One arginine stands out at this site: it is the only positively charged residue in a patch made mostly of greasy and small polar side chains, and it offers a binder an obvious partner for an acid. The target is a bacterial response regulator, a member of the family that relays signals in two-component systems.

Target sequence: MGLKFDKISVLVVDDTISMRNLITSVLEALGVGKVFQASNGEQGYNIFCQQNPDIVLVDWLMEPMNGIELTQKIRTTPGSPNKMVPIILVTGYSARPRVEEARDCGVTEFLVKPFAATDLTRRLQHVVNNPRNFIDYNGYFGPDRRRKADENYDGPRRREDDFDDAWSVG

That arginine is Arg122. Around it lie target helix residues such as Ile17, Met19, Leu22, Val26, Leu30 and Ala117, the loop residues Met1, Pro114, Phe115 and Ala116, and a polar fringe of Ser18, Asn21, Ser25 and Glu28. All structures and outcomes below come from a prediction model, not from measurement, and may not reflect real binding.

Starting binder sequence: MSSSLKRRLKKILRPLYEAIIKILKKALEKSNKDDPEFEEQFFDFVQFMEPSIDSVDDEEEFEESLRVFVAVFHRIVKRFRKSSQ

Co-folded model of the target and the binder:
Amino acid sequence: MGLKFDKISVLVVDDTISMRNLITSVLEALGVGKVFQASNGEQGYNIFCQQNPDIVLVDWLMEPMNGIELTQKIRTTPGSPNKMVPIILVTGYSARPRVEEARDCGVTEFLVKPFAATDLTRRLQHVVNNPRNFIDYNGYFGPDRRRKADENYDGPRRREDDFDDAWSVG
Amino acid sequence: MSSSLKRRLKKILRPLYEAIIKILKKALEKSNKDDPEFEEQFFDFVQFMEPSIDSVDDEEEFEESLRVFVAVFHRIVKRFRKSSQ
Repeated sequence: MGLKFDKISVLVVDDTISMRNLITSVLEALGVGKVFQASNGEQGYNIFCQQNPDIVLVDWLMEPMNGIELTQKIRTTPGSPNKMVPIILVTGYSARPRVEEARDCGVTEFLVKPFAATDLTRRLQHVVNNPRNFIDYNGYFGPDRRRKADENYDGPRRREDDFDDAWSVG
Repeated sequence: MSSSLKRRLKKILRPLYEAIIKILKKALEKSNKDDPEFEEQFFDFVQFMEPSIDSVDDEEEFEESLRVFVAVFHRIVKRFRKSSQ
């Protein structure tokens, strides 16, 4: 049984019209409450400020303002409405050293092209299930210590890495 | 999910894919012109969704993948049929 997304809003930033529409259709089919679209990082930031989405899904290569630049702007600009927003970066090659560099710039998760809809679903579920605050009370009780007895068991511990430390601003 | 269950689930989805491709190819022929936007959307849909069928891990994930596949297909068809009619 999947996590419910009906109270979640997602901003999709991708300069390819076909892929942006396809991702939007997938998100809507998953029951995402609102999906916003942007075709580049500048438009993405403007919509981000206007709509304050719960998740940003952003393609790496765009102009003007690519996905890394958008991430940095969201994280660092004083007027940003949510510097802690989960950002999922879509990238062409997972083995490239630039993936580690992007992680250091404040990206929350990665999707490596080519990716399937199930990869997108798993990333969304991961981001929602491991929030810094309480996003979902339905089958999840409490903070991100461990999930309910069903299955927070021997799974890998949560996370993280330095991401949680980088996010401990609030 | 066992490989046997995955194979049986794929047997359901393969005919659906073939039927969808056939329908879309006939729609292209009726238009007498390639519609680059429709063609791009169709190729992205197939490329994006087909690996999802192969990568499901359990029965619940398969059911969700099938539901999403059907829902996205309907949205694509509705979008392009309205603009072509």

The starting minibinder covered the site with its second and third helices. On helix 2, the binder's Phe48 sat at the center, against target residues including Met19, Leu22, Val26 and Phe115. The binder's Asp57, in a loop, and Glu61, on helix 3, both formed salt bridges with the target's Arg122. Further along helix 3, the binder's Arg75 paired with the target's Glu28.

## Step 1: Arg79Lys

For the Arg79Lys variant, binding was expected to be weaker than the parent's, so the parent was kept. Arg79 sits towards the end of binder helix 3, where it only grazed the target's Asn21. The model did not settle on a reliable placement for the variant, so the new lysine's contacts could not be read. Both side chains are positively charged, and the contacts do not explain the drop.

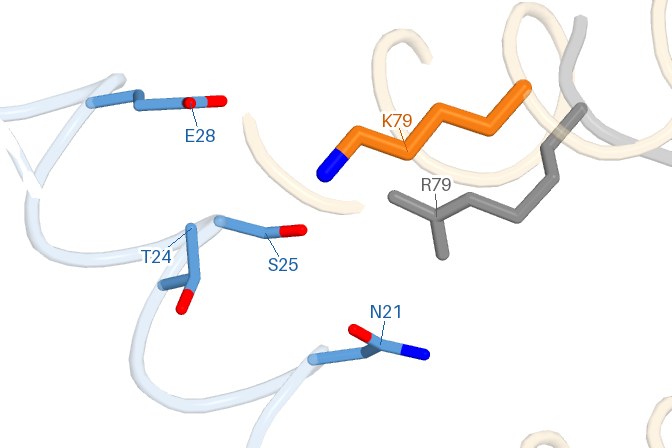
Arg79Lys on the binder, with the old side chain in gray, the new one in orange and target residues Asn21, Thr24, Ser25 and Glu28 in blue. Here and below, any dashes link polar atoms that lie close in one sampled model; only those that persist from model to model count as bonds in the text.

## Step 2: Glu61Gln/Ile76Met/Arg79Lys

With Glu61Gln/Ile76Met/Arg79Lys in place, the binder was predicted to fall far short of the parent, which was retained. In the parent, Glu61 made a salt bridge with the target's Arg122, while Ile76 and Arg79 had only slight contact with Leu22 and Asn21. The variant's pose was too uncertain to show what replaced them. Glutamine carries no charge and cannot form that salt bridge, which may have contributed, but the three swaps were not separated.

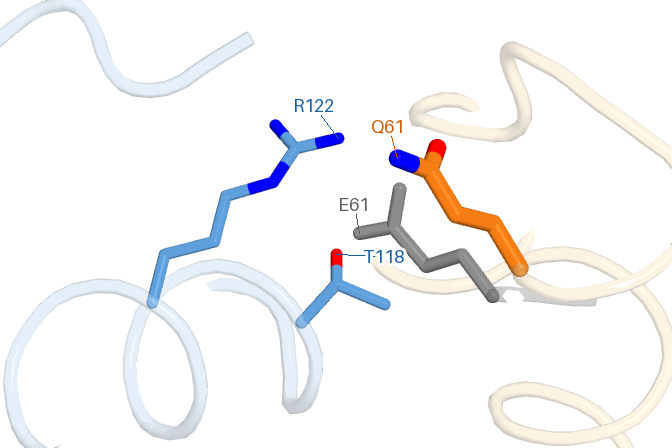
Glu61Gln on the binder, near target residues Thr118 and Arg122.

## Step 3: Pro51Ala

The Pro51Ala mutant was predicted to bind the target far more avidly than the parent, and it became the new parent. Pro51, on binder helix 2, had just brushed the target's Ala116; Ala51 packed against both Phe115 and Ala116. Nearby, the binder's Ser52 also came to rest on Ala116, Glu61 met Thr118, and Glu64 hydrogen-bonded to Thr121. Some contacts were lost, including those of the binder's Gln41 with Ser18 and Met49 with Ala117. A likely reason for the gain is that alanine suits a helix better than proline does.

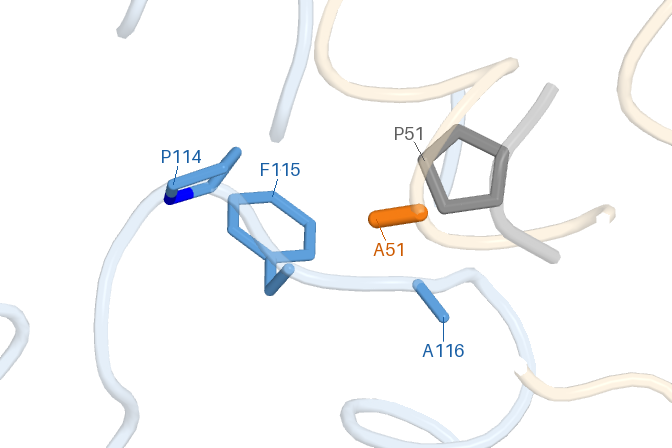
Pro51Ala on the binder, near target residues Pro114, Phe115 and Ala116.

## Step 4: Glu64Phe

For Glu64Phe, the model pointed to weaker binding than the parent's, and the swap was not carried forward. Glu64, on binder helix 3, packed on the target's Leu30 and Thr121 and hydrogen-bonded to Thr121. Phe64 spread over more of the target, adding Met1, Ala117 and Thr118, but gave up the hydrogen bond, and the binder's Val68 lost its packing on Ala29. Exchanging a charged side chain for a greasy one may have cost more than the added contact returned, though the contacts alone do not settle it.

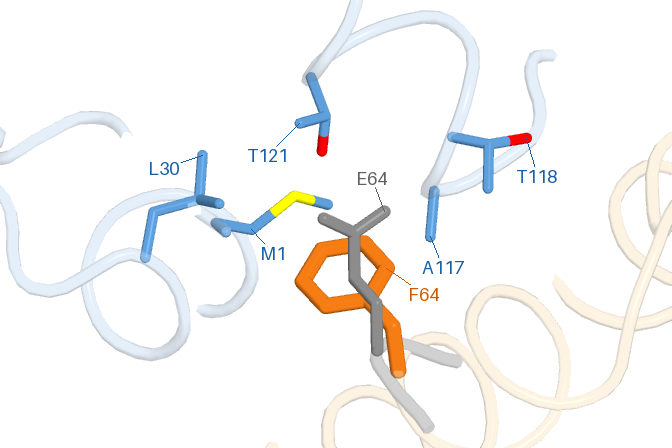
Glu64Phe on the binder, near target residues Met1, Leu30, Ala117, Thr118 and Thr121.

## Step 5: Gln47Arg/Glu64Phe/Arg67Ala

Carrying Gln47Arg/Glu64Phe/Arg67Ala, the binder was expected to track the parent closely; with no clear gain, the parent stayed. Phe64 again traded the hydrogen bond to the target's Thr121 for broader packing, this time on Leu30, Ala117, Thr118 and Thr121. Residue 47, on helix 2, grazed Pro114 both as glutamine and as arginine. Ala67, on helix 3, lost the slight touch that Arg67 had on Ala29. The two added swaps may have offset the cost seen with Glu64Phe alone, but the contacts do not show which one mattered.

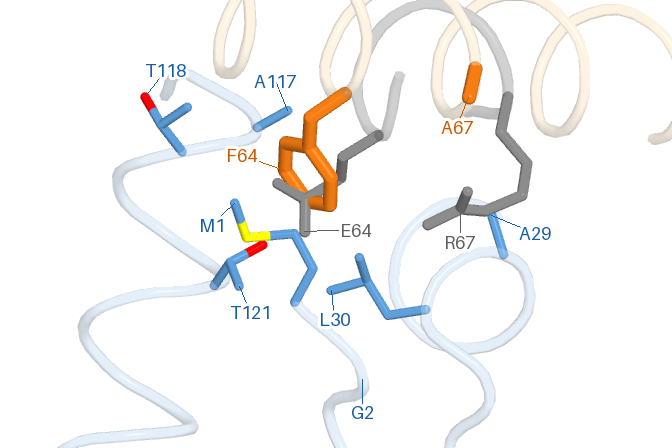
Glu64Phe and Arg67Ala on the binder, near target residues Met1, Gly2, Ala29, Leu30, Ala117, Thr118 and Thr121.

## Step 6: Glu40Gln/Gln41Leu/Asp44Phe/Ala71Gly

The Glu40Gln/Gln41Leu/Asp44Phe/Ala71Gly mutant was predicted to bind more strongly than the parent, and all four swaps were carried forward. Three of them lie on binder helix 2. Gln40 kept the packing on the target's Ser18 and added a hydrogen bond to it. Leu41 reached beyond Ser18 to Asn21 and Leu22. Phe44 gave up Asp44's hydrogen bond to Ser18 but packed on Thr16, Ser18 and Met19. On helix 3, residue 71 only skimmed Ala29 before and after. The gain plausibly came from greasier side chains meeting Leu22 and Met19, although the four swaps were never tested apart.

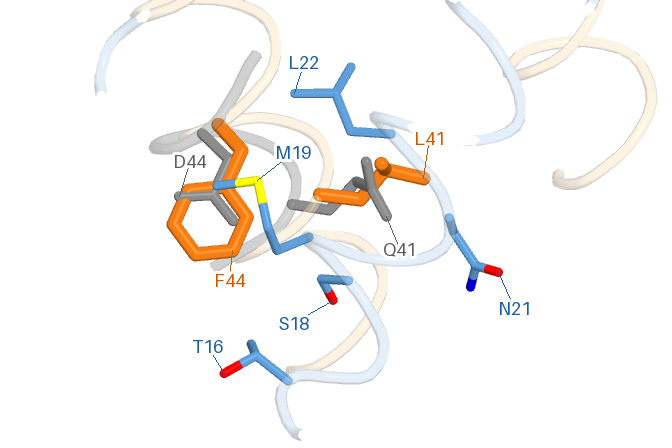
Asp44Phe and Gln41Leu on the binder, near target residues Thr16, Ser18, Met19, Asn21 and Leu22.

## Step 7: Ser55Ala/Val72Thr/Ser84Ala

For the Ser55Ala/Val72Thr/Ser84Ala variant, binding was expected to be stronger than the parent's, and it became the new parent. On helix 2, Ala55 lost Ser55's hydrogen bond to the target's Thr118 and kept only light contact there. On helix 3, Thr72 packed on Ser25 and Val26 just as Val72 had, and residue 84 did not touch the target in either form. Elsewhere, the binder's Asp57 gained a salt bridge with Arg122, while Glu64 lost its contacts with Thr121. That new charge pairing may have helped, but the contacts at the swapped positions do not account for the improvement.

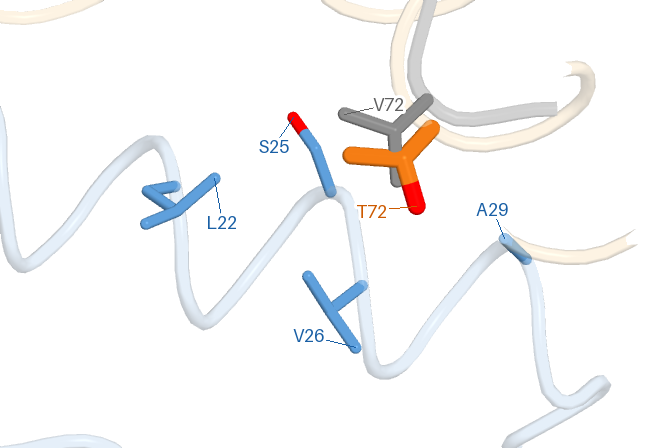
Val72Thr on the binder, near target residues Leu22, Ser25, Val26 and Ala29.

## Step 8: Gln40Trp/Phe44Leu/Glu64Ala

With Gln40Trp/Phe44Leu/Glu64Ala included, the binder was predicted to underperform the parent by a wide margin, and the swaps were dropped. In the parent, Gln40 hydrogen-bonded to the target's Ser18, Phe44 packed on Thr16, Ser18 and Met19, and Glu64 packed on Met1. No trustworthy arrangement emerged for the variant. Tryptophan is far bulkier than glutamine and may not have fitted beside Ser18, but any of the three swaps could have been responsible.

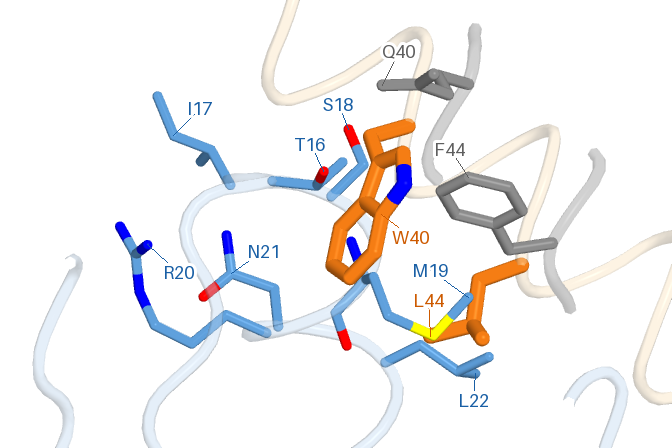
Phe44Leu and Gln40Trp on the binder, laid onto the parent's pose, near target residues Thr16 to Leu22.

## Step 9: Glu18Asp/Gln40Glu/Arg75Lys

The Glu18Asp/Gln40Glu/Arg75Lys mutant was expected to bind the target far less avidly than the parent, which remained in place. Residue 18, on helix 1, touched nothing on the target in either form. Glu40 kept both the hydrogen bond and the packing on Ser18. Lys75, on helix 3, still met Glu28 but lost Arg75's packing on Ser25. The binder's Asp57 also lost its salt bridge with Arg122, and Glu64 came away from Met1. The weakened charge pairing at Arg122 may be part of the cause, but these local changes look small for so large a drop.

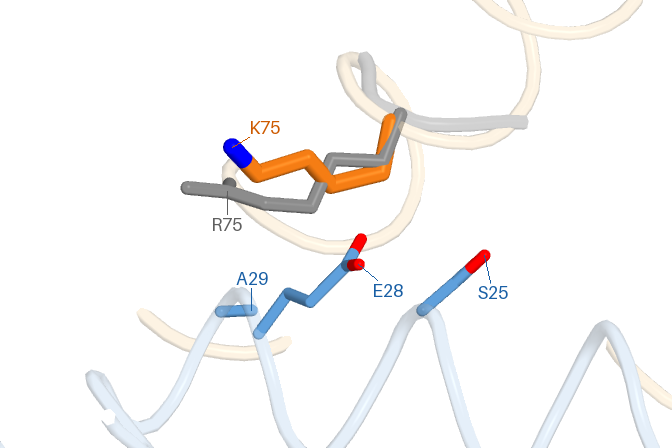
Arg75Lys on the binder, near target residues Ser25, Glu28 and Ala29.

## Step 10: Glu37Tyr/Ala51Gly/Thr72Trp/Arg75Phe

For Glu37Tyr/Ala51Gly/Thr72Trp/Arg75Phe, predicted binding was far weaker than the parent's, and none of the swaps was kept. In the parent, Glu37 packed on the target's Ile17 and its backbone hydrogen-bonded to Ser18, Ala51 packed on Pro114, Thr72 on Ser25 and Val26, and Arg75 on Ser25 and Glu28. The variant's interface could not be modelled with any certainty. Phenylalanine cannot offer Glu28 the positive charge that arginine does, which is one possible cost among four untangled swaps.

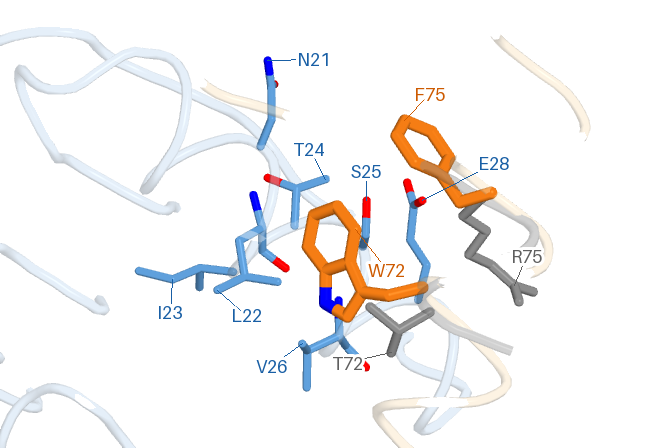
Thr72Trp and Arg75Phe on the binder, laid onto the parent's pose, near target residues Asn21 to Val26 and Glu28.

## Step 11: Gln40Asn/Leu41Arg/Phe45Leu/Arg79His

Given Gln40Asn/Leu41Arg/Phe45Leu/Arg79His, the binder was predicted to trail the parent badly, so the parent was retained. Several contacts thinned at once. Asn40 only grazed the target's Ser18, losing the hydrogen bond. Arg41 gave up Leu41's packing on Ser18, Asn21 and Leu22, leaving a hydrogen bond from its own backbone to Ser18. Leu45 barely met Leu22, where Phe45 had packed, and His79 lost Arg79's hold on Asn21. A charged arginine is a poor stand-in for leucine beside Leu22, which may explain part of the loss.

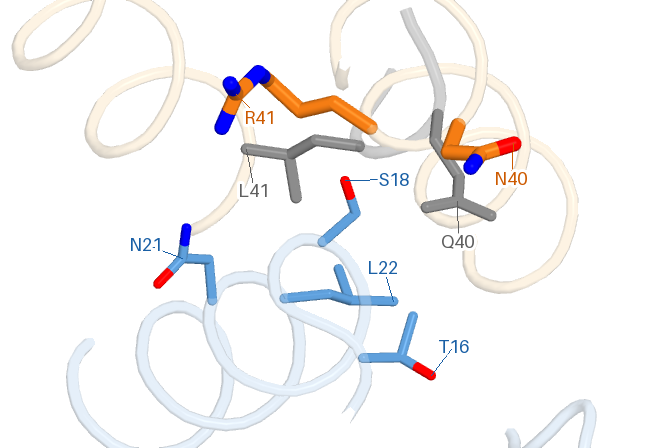
Leu41Arg and Gln40Asn on the binder, near target residues Thr16, Ser18, Asn21 and Leu22.

## Step 12: Arg79Asn

The Arg79Asn mutant was predicted to bind less avidly than the parent, and it was set aside. By this stage the parent's Arg79 both packed on the target's Asn21 and hydrogen-bonded to it. Asn79 did neither and only skimmed Ser25. Asparagine is much shorter than arginine and probably could not reach the same partner. As the only swap in this step, it ties the loss to position 79.

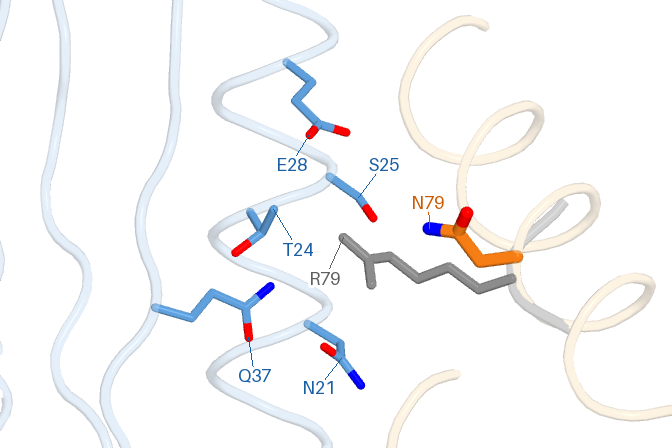
Arg79Asn on the binder, near target residues Asn21, Thr24, Ser25, Glu28 and Gln37.

## Step 13: Ser52Glu/Glu64Asp/Arg75Lys/Ile76Thr

For the Ser52Glu/Glu64Asp/Arg75Lys/Ile76Thr variant, binding was expected to be much weaker than the parent's, which was kept. The parent's Ser52, on helix 2, packed on the target's Ala116 and its side chain hydrogen-bonded to the backbone of Ala117. Glu64 packed on Met1, Arg75 on Ser25 and Glu28, and Ile76 lightly touched Leu22 and Ser25. The model gave no dependable pose for the variant. Glutamate is larger than serine and charged, so it may have been unwelcome beside the two alanines, but the blame cannot be assigned to one swap.

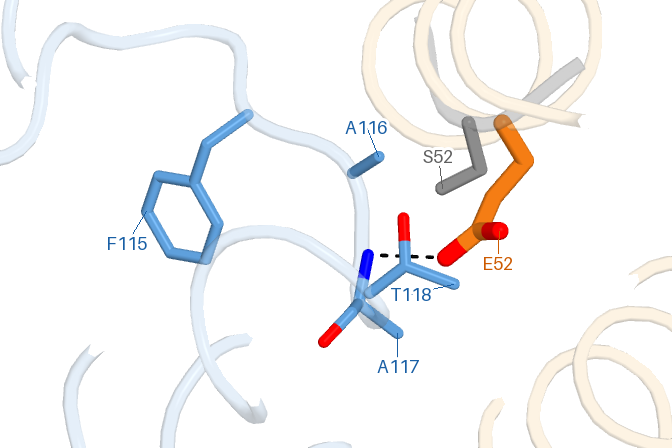
Ser52Glu on the binder, near target residues Phe115, Ala116, Ala117 and Thr118.

## Step 14: Phe38Asn/Phe44Asp/Gln47Glu/Ala55Ser

So long as Phe38Asn/Phe44Asp/Gln47Glu/Ala55Ser was present, the binder was predicted to lag far behind the parent, and the swaps were rejected. All four lie on helix 2. Asp44 regained a hydrogen bond to the target's Ser18 and kept Met19, but lost Thr16. Ser55 regained a hydrogen bond to Thr118. Residue 47 still only grazed Pro114, and residue 38 touched nothing on the target in either form. Meanwhile, the hydrogen bonds to Ser18 from Gln40 and from Glu37's backbone disappeared. Losing Phe44's greasy surface beside Met19 may have outweighed the recovered polar contacts.

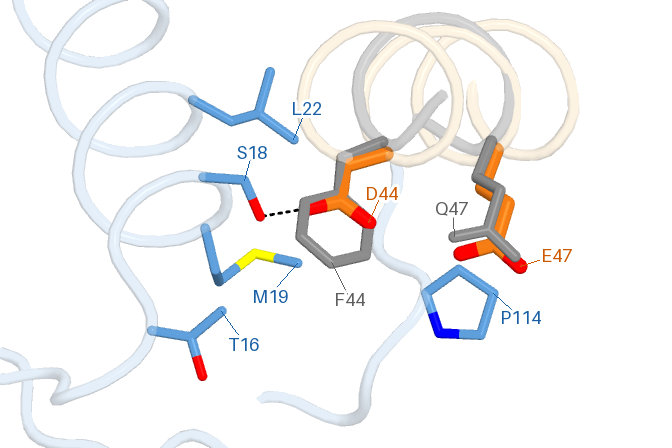
Phe44Asp and Gln47Glu on the binder, near target residues Thr16, Ser18, Met19, Leu22 and Pro114.

## Step 15: Glu37Thr/Phe48Leu/Arg79Gln

The Glu37Thr/Phe48Leu/Arg79Gln mutant was predicted to bind the target far less avidly than the parent, so the parent stood. Phe48 had packed on the target's Val26, Phe115, Ala116 and Ala117, Glu37 had met Ile17 and Ser18, and Arg79 had held Asn21. The variant's placement was too unsure to compare contact by contact. Leucine is smaller than phenylalanine and lacks its aromatic ring, so it may have filled the central contact less well, though the other two swaps may share the cost.

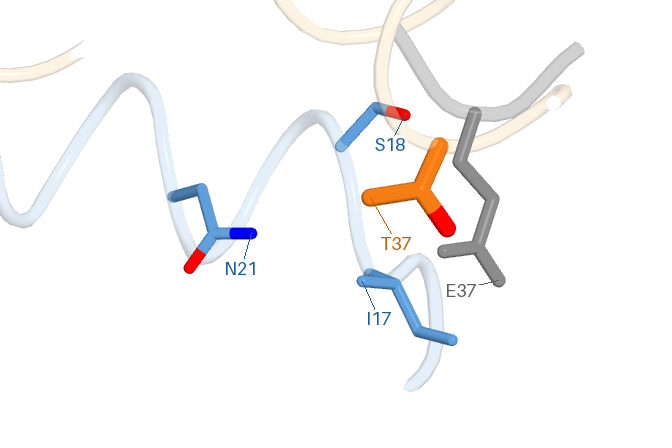
Glu37Thr on the binder, laid onto the parent's pose, near target residues Ile17, Ser18 and Asn21.

## Step 16: Phe45Tyr/Ser52Thr/Asp57Ser

For Phe45Tyr/Ser52Thr/Asp57Ser, the model anticipated far weaker binding than the parent's, and the parent was unchanged. Tyr45 still packed on the target's Leu22. Thr52 kept the hydrogen bond to the backbone of Ala117 and added packing on that residue. Ser57, however, lost all steady contact, ending Asp57's salt bridge with Arg122. Serine has no charge to offer the arginine, which is the likeliest reason visible in the contacts, although the swaps were not tested singly.

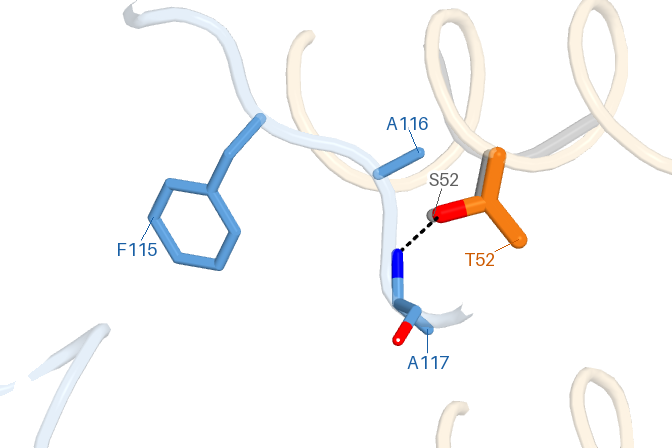
Ser52Thr on the binder, near target residues Phe115, Ala116 and Ala117.

## The best design

The best design overall was the parent established in Step 7. It combined Pro51Ala, Glu40Gln/Gln41Leu/Asp44Phe/Ala71Gly and Ser55Ala/Val72Thr/Ser84Ala, and was predicted to bind far more strongly than the starting design.

Final binder sequence: MSSSLKRRLKKILRPLYEAIIKILKKALEKSNKDDPEFEQLFFFFVQFMEASIDAVDDEEEFEESLRVFVGTFHRIVKRFRKSAQ

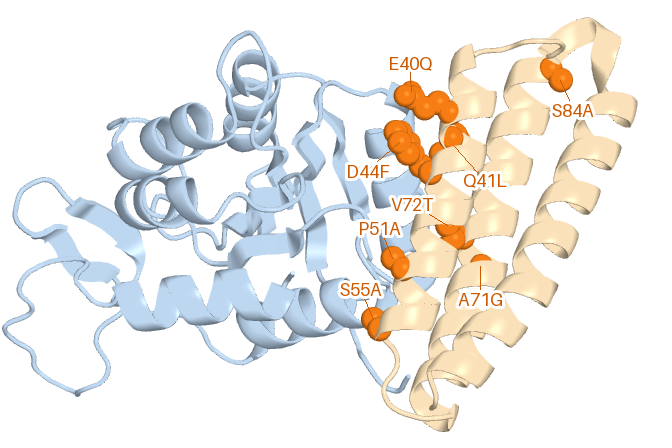
The whole final complex, with the target in pale blue, the binder in pale orange and the side chains that differ from the start shown as orange spheres.

## What this target wants from a binder

The predictions favor a greasy stretch on binder helix 2. Leucine at 41 and phenylalanine at 44, 45 and 48 together cover the target's Met19, Leu22, Val26 and Phe115. Charged replacements at 41 and 44, and leucine at 44, 45 or 48, appeared only in losing combinations, so the advice to avoid them is reasonable but not isolated.

Where helix 2 meets Pro114 to Ala117, small side chains are favored. Alanine clearly beat proline at 51, in a swap tested alone. Serine at 52 supplies a hydrogen bond to the backbone of Ala117; glutamate and threonine there both came in losing groups, even though threonine kept that bond.

Arginine at 79 has the firmest support on helix 3, since lysine and asparagine were each predicted to be weaker when tested alone. Arginine at 75 suits the acidic Glu28, and acids at 57 and 61 suit Arg122; the swaps that removed them fared badly, but always in company.

Other positions call for more caution. Glutamine at 40 can hydrogen-bond to Ser18, yet glutamate made the same contacts in a losing group. At 64, phenylalanine alone was predicted to be weaker than glutamate but drew level alongside two other swaps. Threonine at 72 kept valine's contacts, so its own contribution remains unknown. Overall, the predictions favor matching greasy with greasy and charge with opposite charge, and keeping bulk away from the alanines.